# Reading a minibinder's interface with ssl0259

The starting design is a 73-residue minibinder that lays its first strand alongside a strand of the bacterial UPF0150 protein ssl0259.

Target sequence: MNYPIVIYPCAEGGFVAEIPALCGCLAQGETLEETLEELMIVKDLWLETAQTHNQKLPSLEAEIAKIKMLSAA

Starting binder: SLQLIIVRMPHDPNADEFSDAERALLQAVVDFLRERGIDLSIDDIEIPGPDEPFVVINYHLSDEVLDRIARPQ

Predicted complex (target, then binder):
């Protein structure tokens, strides 16, 4: 699973990292390292929960196109 | 497997190089990845074109590297 990761700085300092393909999969921290480490933990929990509930995973190709279109706006 | 990271930051679409602030953010991302064994340099990162309001970082990620990122001990 290699869904795109979106990173952006916070106005007050620190960073946000998220995986838009996975609803609610995001992390926030003061350093990039802390933020990305936390994001990977949240991703693993998200995928574990989806598997436990037999949820279908998002299409990788469709989510990449969607993220590129949203970023262009 | 290929990993896609999108860094959303303001960028002048007519600029032919990154600003100091942009370079600092991108260097932090590169440093984070290099500490985890990914061979990447800021010089490998392409400046966004007029139709790309974000920086895209592509790199290959093994399952072993993914585990190190998610669960550094």

Binder L4, I6 and R8 form backbone hydrogen bonds with target I5 and I7. The binder's first helix sets L25 against target P9 and F15, and F32, E35 and R36 around target E33; its second helix covers target M40. All structures and binding outcomes here are computational estimates, and none has been measured. Each design mutates the best so far, the incumbent, and is compared with it.

## L25Y+F54Y

Q: Which way does predicted affinity move with L25Y+F54Y?

A: Sharply upward, making this the incumbent. Y25 keeps leucine's contacts with target P9 and F15 and adds Y8, while Y54 loses target S71. A ring plausibly suits the proline and aromatic patch, though neither mutation is isolated.

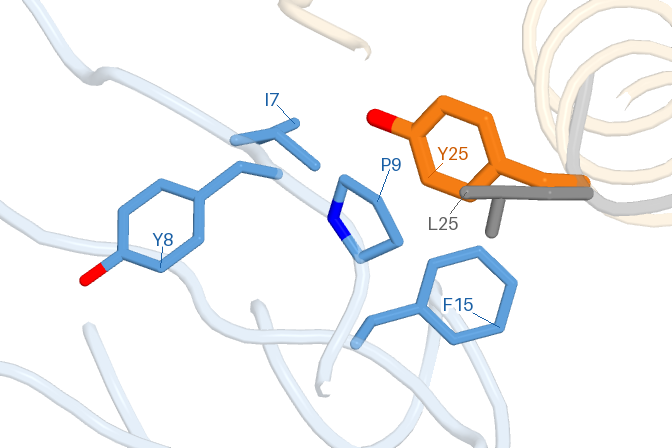
L25Y by target Y8, P9 and F15, with the old binder overlaid on the new pose (old side chain gray, new orange, target blue). Each close-up shows one of several predicted models, with close polar atoms joined by dashes; only those that persist from model to model count as bonds in the text.

## I5K+D63V

Q: Does the I5K+D63V design lose affinity?

A: Yes, a large loss is predicted, and no reliable binding position emerges. Binder I5 originally meets target I7, and D63 hydrogen-bonds to target N2. Putting a charge against a hydrophobic strand is one likely cost.

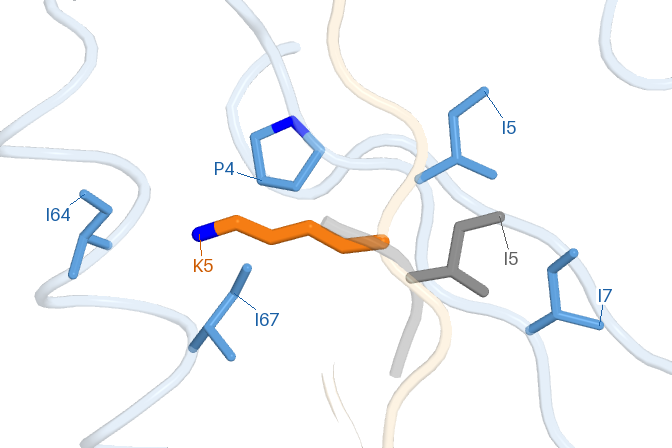
I5K near target I5, I7 and I67.

## R8I+R36Y

Q: So if I introduce R8I+R36Y, does binding go down?

A: Yes, predicted binding drops. I8 preserves the strand contacts, but Y36 replaces a salt bridge to target E33 with a hydrogen bond. The missing charge attraction may be responsible.

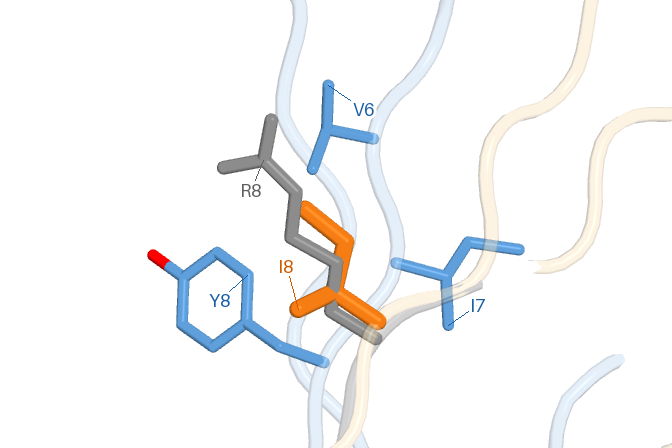
R8I beside target V6, I7 and Y8.

## V7M+Y25F

Q: Would V7M+Y25F bind any differently from the incumbent?

A: Yes, far more weakly in the prediction. M7, like valine, only grazes target I7. F25 sheds a hydroxyl but keeps tyrosine's packing partners and adds target I7, so the contacts do not explain the drop.

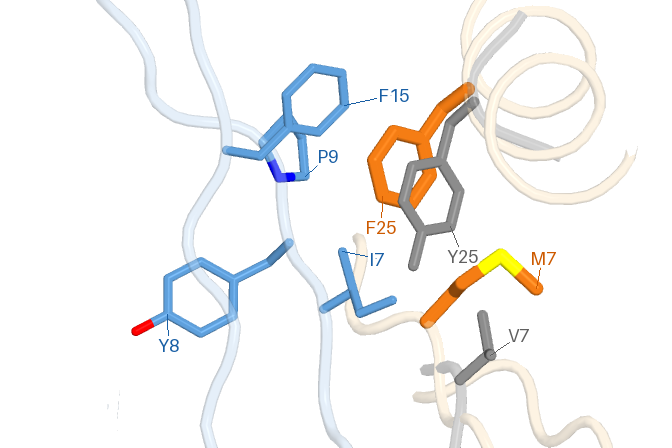
Y25F and V7M by target I7, Y8, P9 and F15, with the old binder overlaid on the new pose.

## I6A+D63S

Q: How would you rate I6A+D63S for predicted binding?

A: Neutral, most likely, so the incumbent stays. A6 loses target I67 but keeps its backbone hydrogen bonds, which need no large side chain. S63 gives up the hydrogen bond to target N2. Binder L4 now reaches target I67, perhaps compensating.

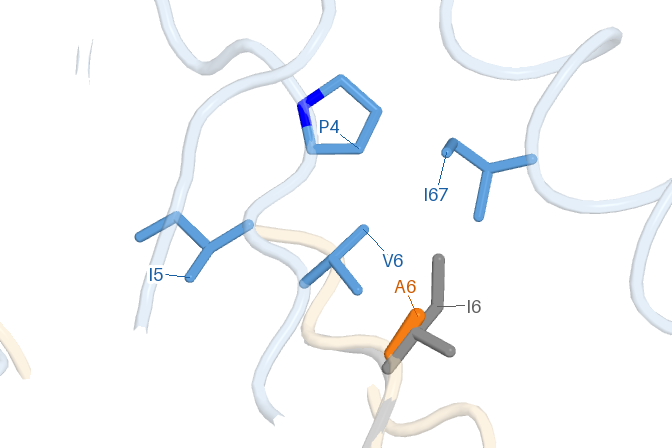
I6A near target V6 and I67.

## R8V+P72R

Q: In which direction does R8V+P72R move affinity?

A: Steeply downward, as computed, with no dependable complex to inspect. In the incumbent, R8 rests on target V6 and P72 only brushes target E37. Either mutation could be at fault.

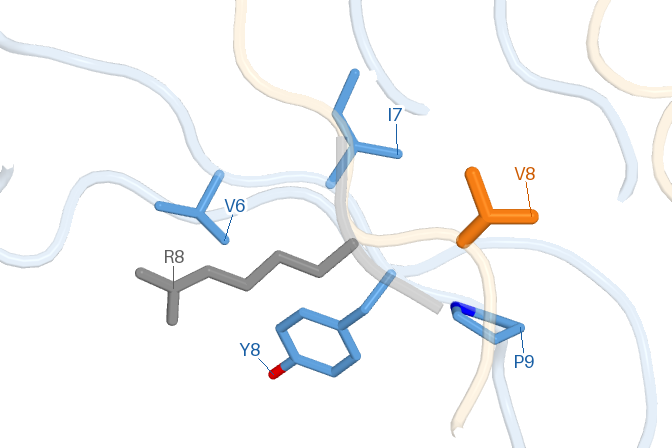
R8V by target V6, I7 and Y8, with the variant overlaid on the earlier pose.

## L2N+H60Y

Q: Does the L2N+H60Y design lose affinity?

A: No, it gains predicted affinity and becomes the incumbent. Binder position 2 loosens its backbone contact with target N2. Where H60 has no stable partner, Y60 lies against target K68 and hydrogen-bonds to it. That may explain the gain, since tyrosine suits both lysine's hydrocarbon stem and its polar tip.

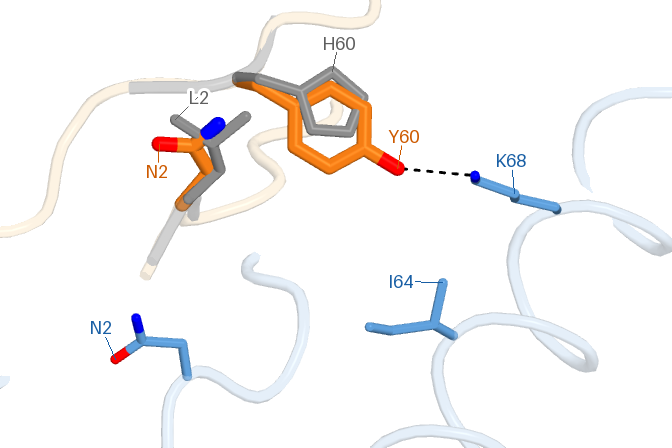
H60Y and L2N with target N2, I64 and K68.

## S1M+F32I

Q: So if I introduce S1M+F32I, does binding go down?

A: Yes, predicted binding falls a long way, and the binder's placement becomes uncertain. S1 hardly engages target N2, whereas F32 covers target L32, E33 and L36. Beta-branched isoleucine may fit that helical site poorly.

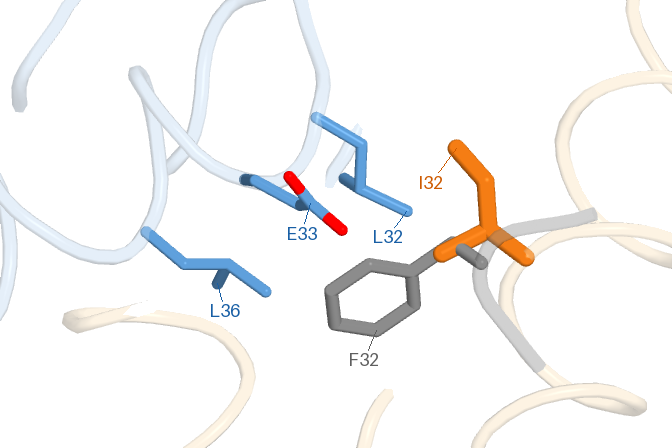
F32I facing target L32, E33 and L36.

## Q3Y+F32I

Q: Would Q3Y+F32I bind any differently from the incumbent?

A: Yes, it is predicted to bind far more weakly, again without a trustworthy placement. The original Q3 touches target N2 and I5 and hydrogen-bonds to the target Y3 backbone. Suspicion falls on the recurring F32I, though it is not tested alone.

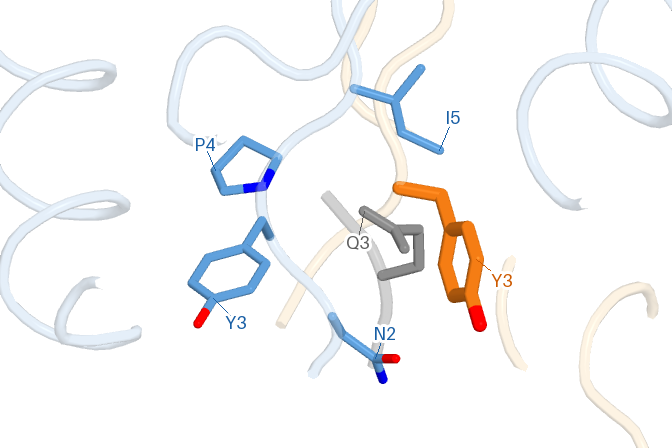
Q3Y by target N2, Y3 and I5, with the variant overlaid on the earlier pose.

## V7F+E35R

Q: How does V7F+E35R rate for predicted binding?

A: Beneficial, most likely, and both mutations carry forward. The larger F7 keeps target I7 and also reaches target L32. R35 turns a like-charge encounter with target E33 into a salt bridge. Either or both could help.

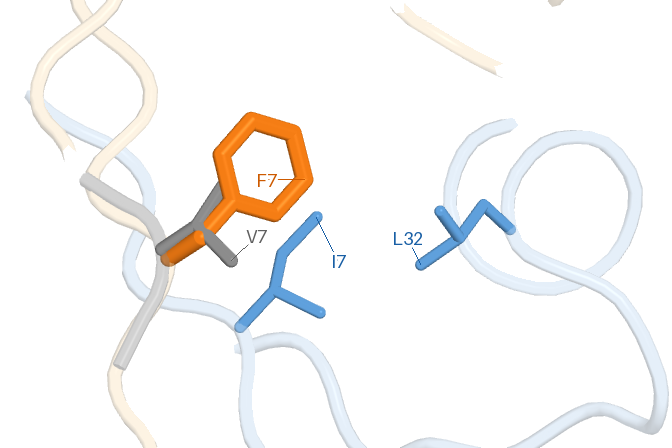
V7F with target I7 and L32.

## F32N+I69E

Q: Where does affinity move with F32N+I69E?

A: Essentially nowhere in the prediction, and the incumbent stands. N32 keeps target L32 and trades the ring's packing on target E33 and L36 for a hydrogen bond to E33, perhaps an even exchange. E69 loses isoleucine's contact with target E33.

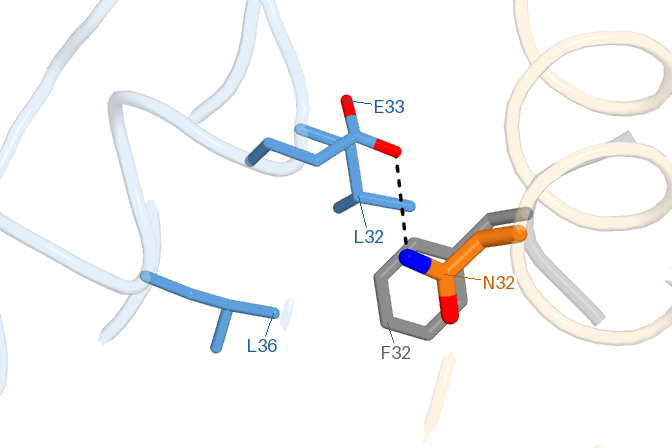
F32N beside target L32, E33 and L36.

## F7L+F32W

Q: Does the F7L+F32W design lose affinity?

A: No, predicted affinity is preserved, leaving the incumbent in place. L7 retains target I7 but not L32, while W32 covers the same target residues as phenylalanine. There appears to be room for the larger ring.

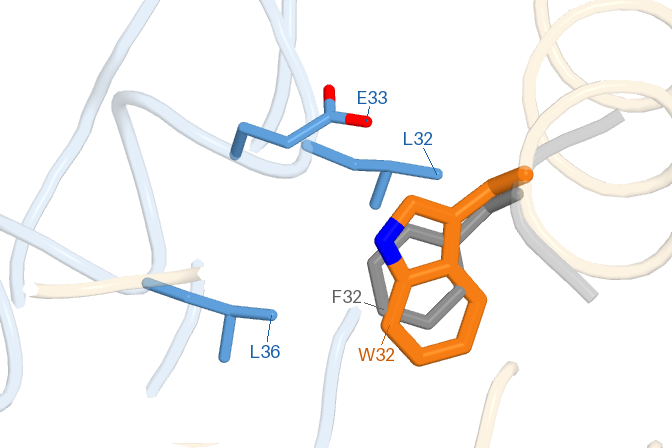
F32W against target L32, E33 and L36.

## L4E+I69L

Q: So if I introduce L4E+I69L, does binding go down?

A: No, modelled binding holds steady, and the incumbent remains. E4 loses packing on target P4 but keeps its backbone bond to target I5, and L69 eases away from target E33. The backbone seems to matter most at binder position 4.

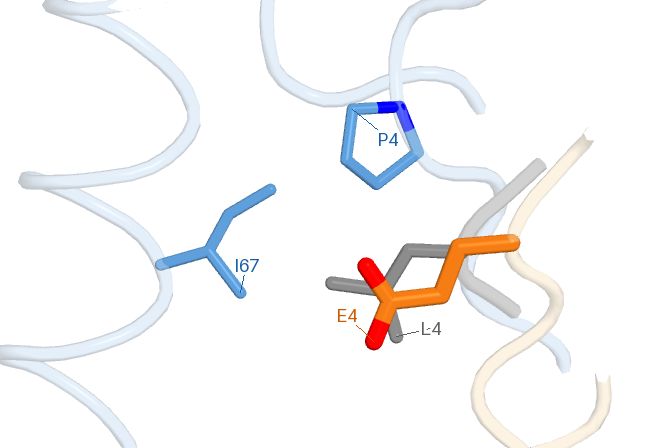
L4E near target P4 and I67.

## Q3Y+F32E

Q: Would Q3Y+F32E bind any differently from the incumbent?

A: Yes, more weakly by prediction. Binder Y3 gains target M40 and K43 but loses glutamine's hydrogen bonds to the target backbone. E32 keeps only target L32, and binder R36 loses its salt bridge to target E33. An added negative charge may unsettle that acidic patch.

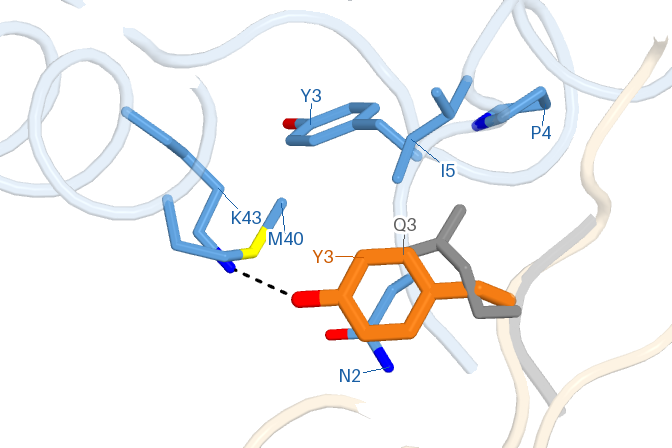
Q3Y among target N2, I5, M40 and K43.

## Q3D+I6W

Q: How would you rate Q3D+I6W for predicted binding?

A: Harmful, most likely. The shorter D3 still touches target I5 but no longer bonds to the target backbone. W6 keeps the strand pairing and loses target I67. Alanine loses that contact too without evident cost, so tryptophan's bulk or the missing glutamine is a likelier cause.

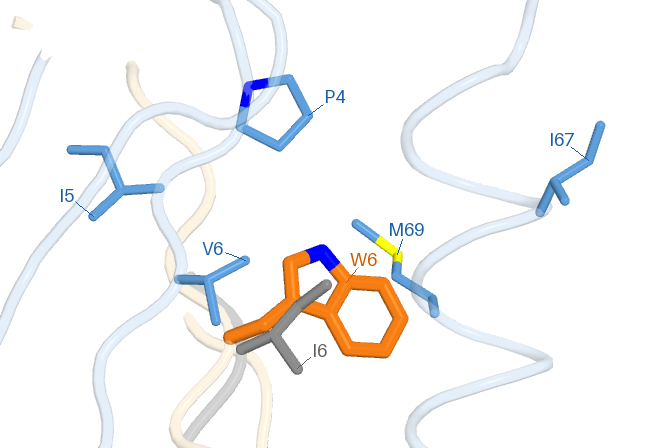
I6W near target V6, I67 and M69.

## R36H+P50K

Q: Which way does affinity move with R36H+P50K?

A: Downward, as computed. Binder position 50 has no lasting target contact before or after. H36, like tyrosine earlier, reduces the salt bridge with target E33 to a hydrogen bond, again suggesting that charge matters here.

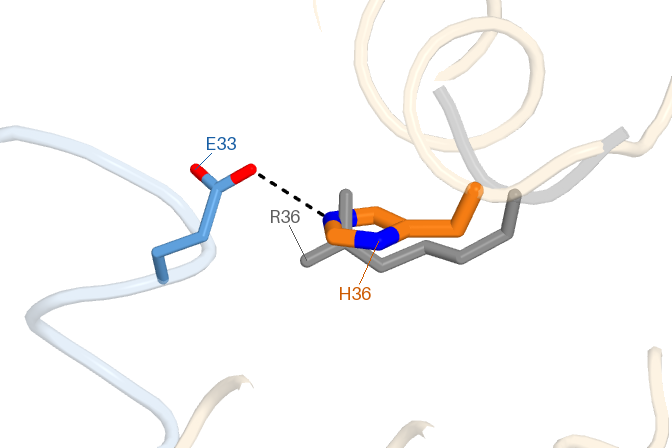
R36H beside target E33.

## R35K+Y54F

Q: Does the R35K+Y54F design lose affinity?

A: No, predicted affinity rises, and both mutations are kept. K35 preserves the salt bridge to target E33, and neither ring at binder position 54 steadily engages the target. Binder M9 gains target P9, but it also does so in neutral designs, leaving the improvement unexplained.

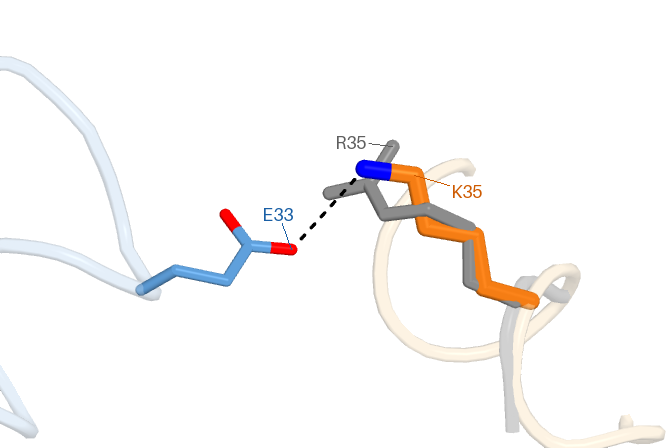
R35K beside target E33.

## The resulting design

The best design overall carries L2N+V7F+L25Y+E35K+H60Y, with F54 restored. Its interface is confidently modelled, and its predicted binding is far better than the start's.

Final binder: SNQLIIFRMPHDPNADEFSDAERAYLQAVVDFLRKRGIDLSIDDIEIPGPDEPFVVINYYLSDEVLDRIARPQ

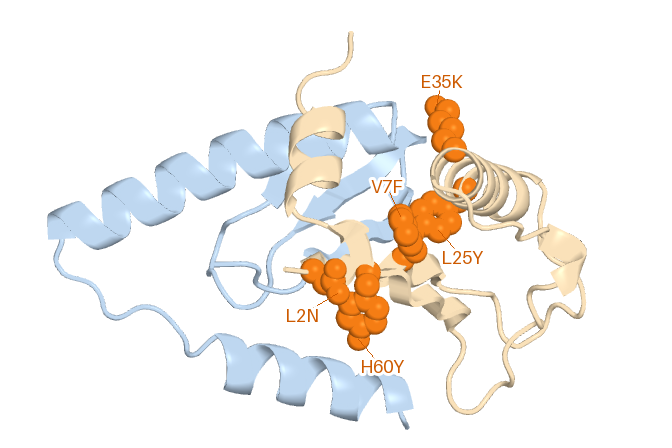
The final complex, with the target pale blue, the binder pale orange and side chains that differ from the start as orange spheres.

## What this target wants

The predictions favor a binder strand paired through positions 4, 6 and 8 with target I5 and I7. Along the binder strand they favor glutamine at 3 to reach the target backbone, hydrophobic side chains at 5 and 7 (isoleucine, then phenylalanine or leucine), and arginine at 8. They also favor tyrosine at 25 against target Y8, P9 and F15, tyrosine at 60 against target K68, and positive charges at 35 and 36 facing target E33. Binder position 32 accepts phenylalanine, tryptophan or asparagine.

Because the mutations come in pairs, individual preferences remain inferences. With that caution, the predictions favor avoiding tyrosine or aspartate at binder position 3, lysine at 5, tryptophan at 6, beta-branched residues at 8 or 32, loss of the charge at 36, and acidic side chains at 32 or 35 beside target E33.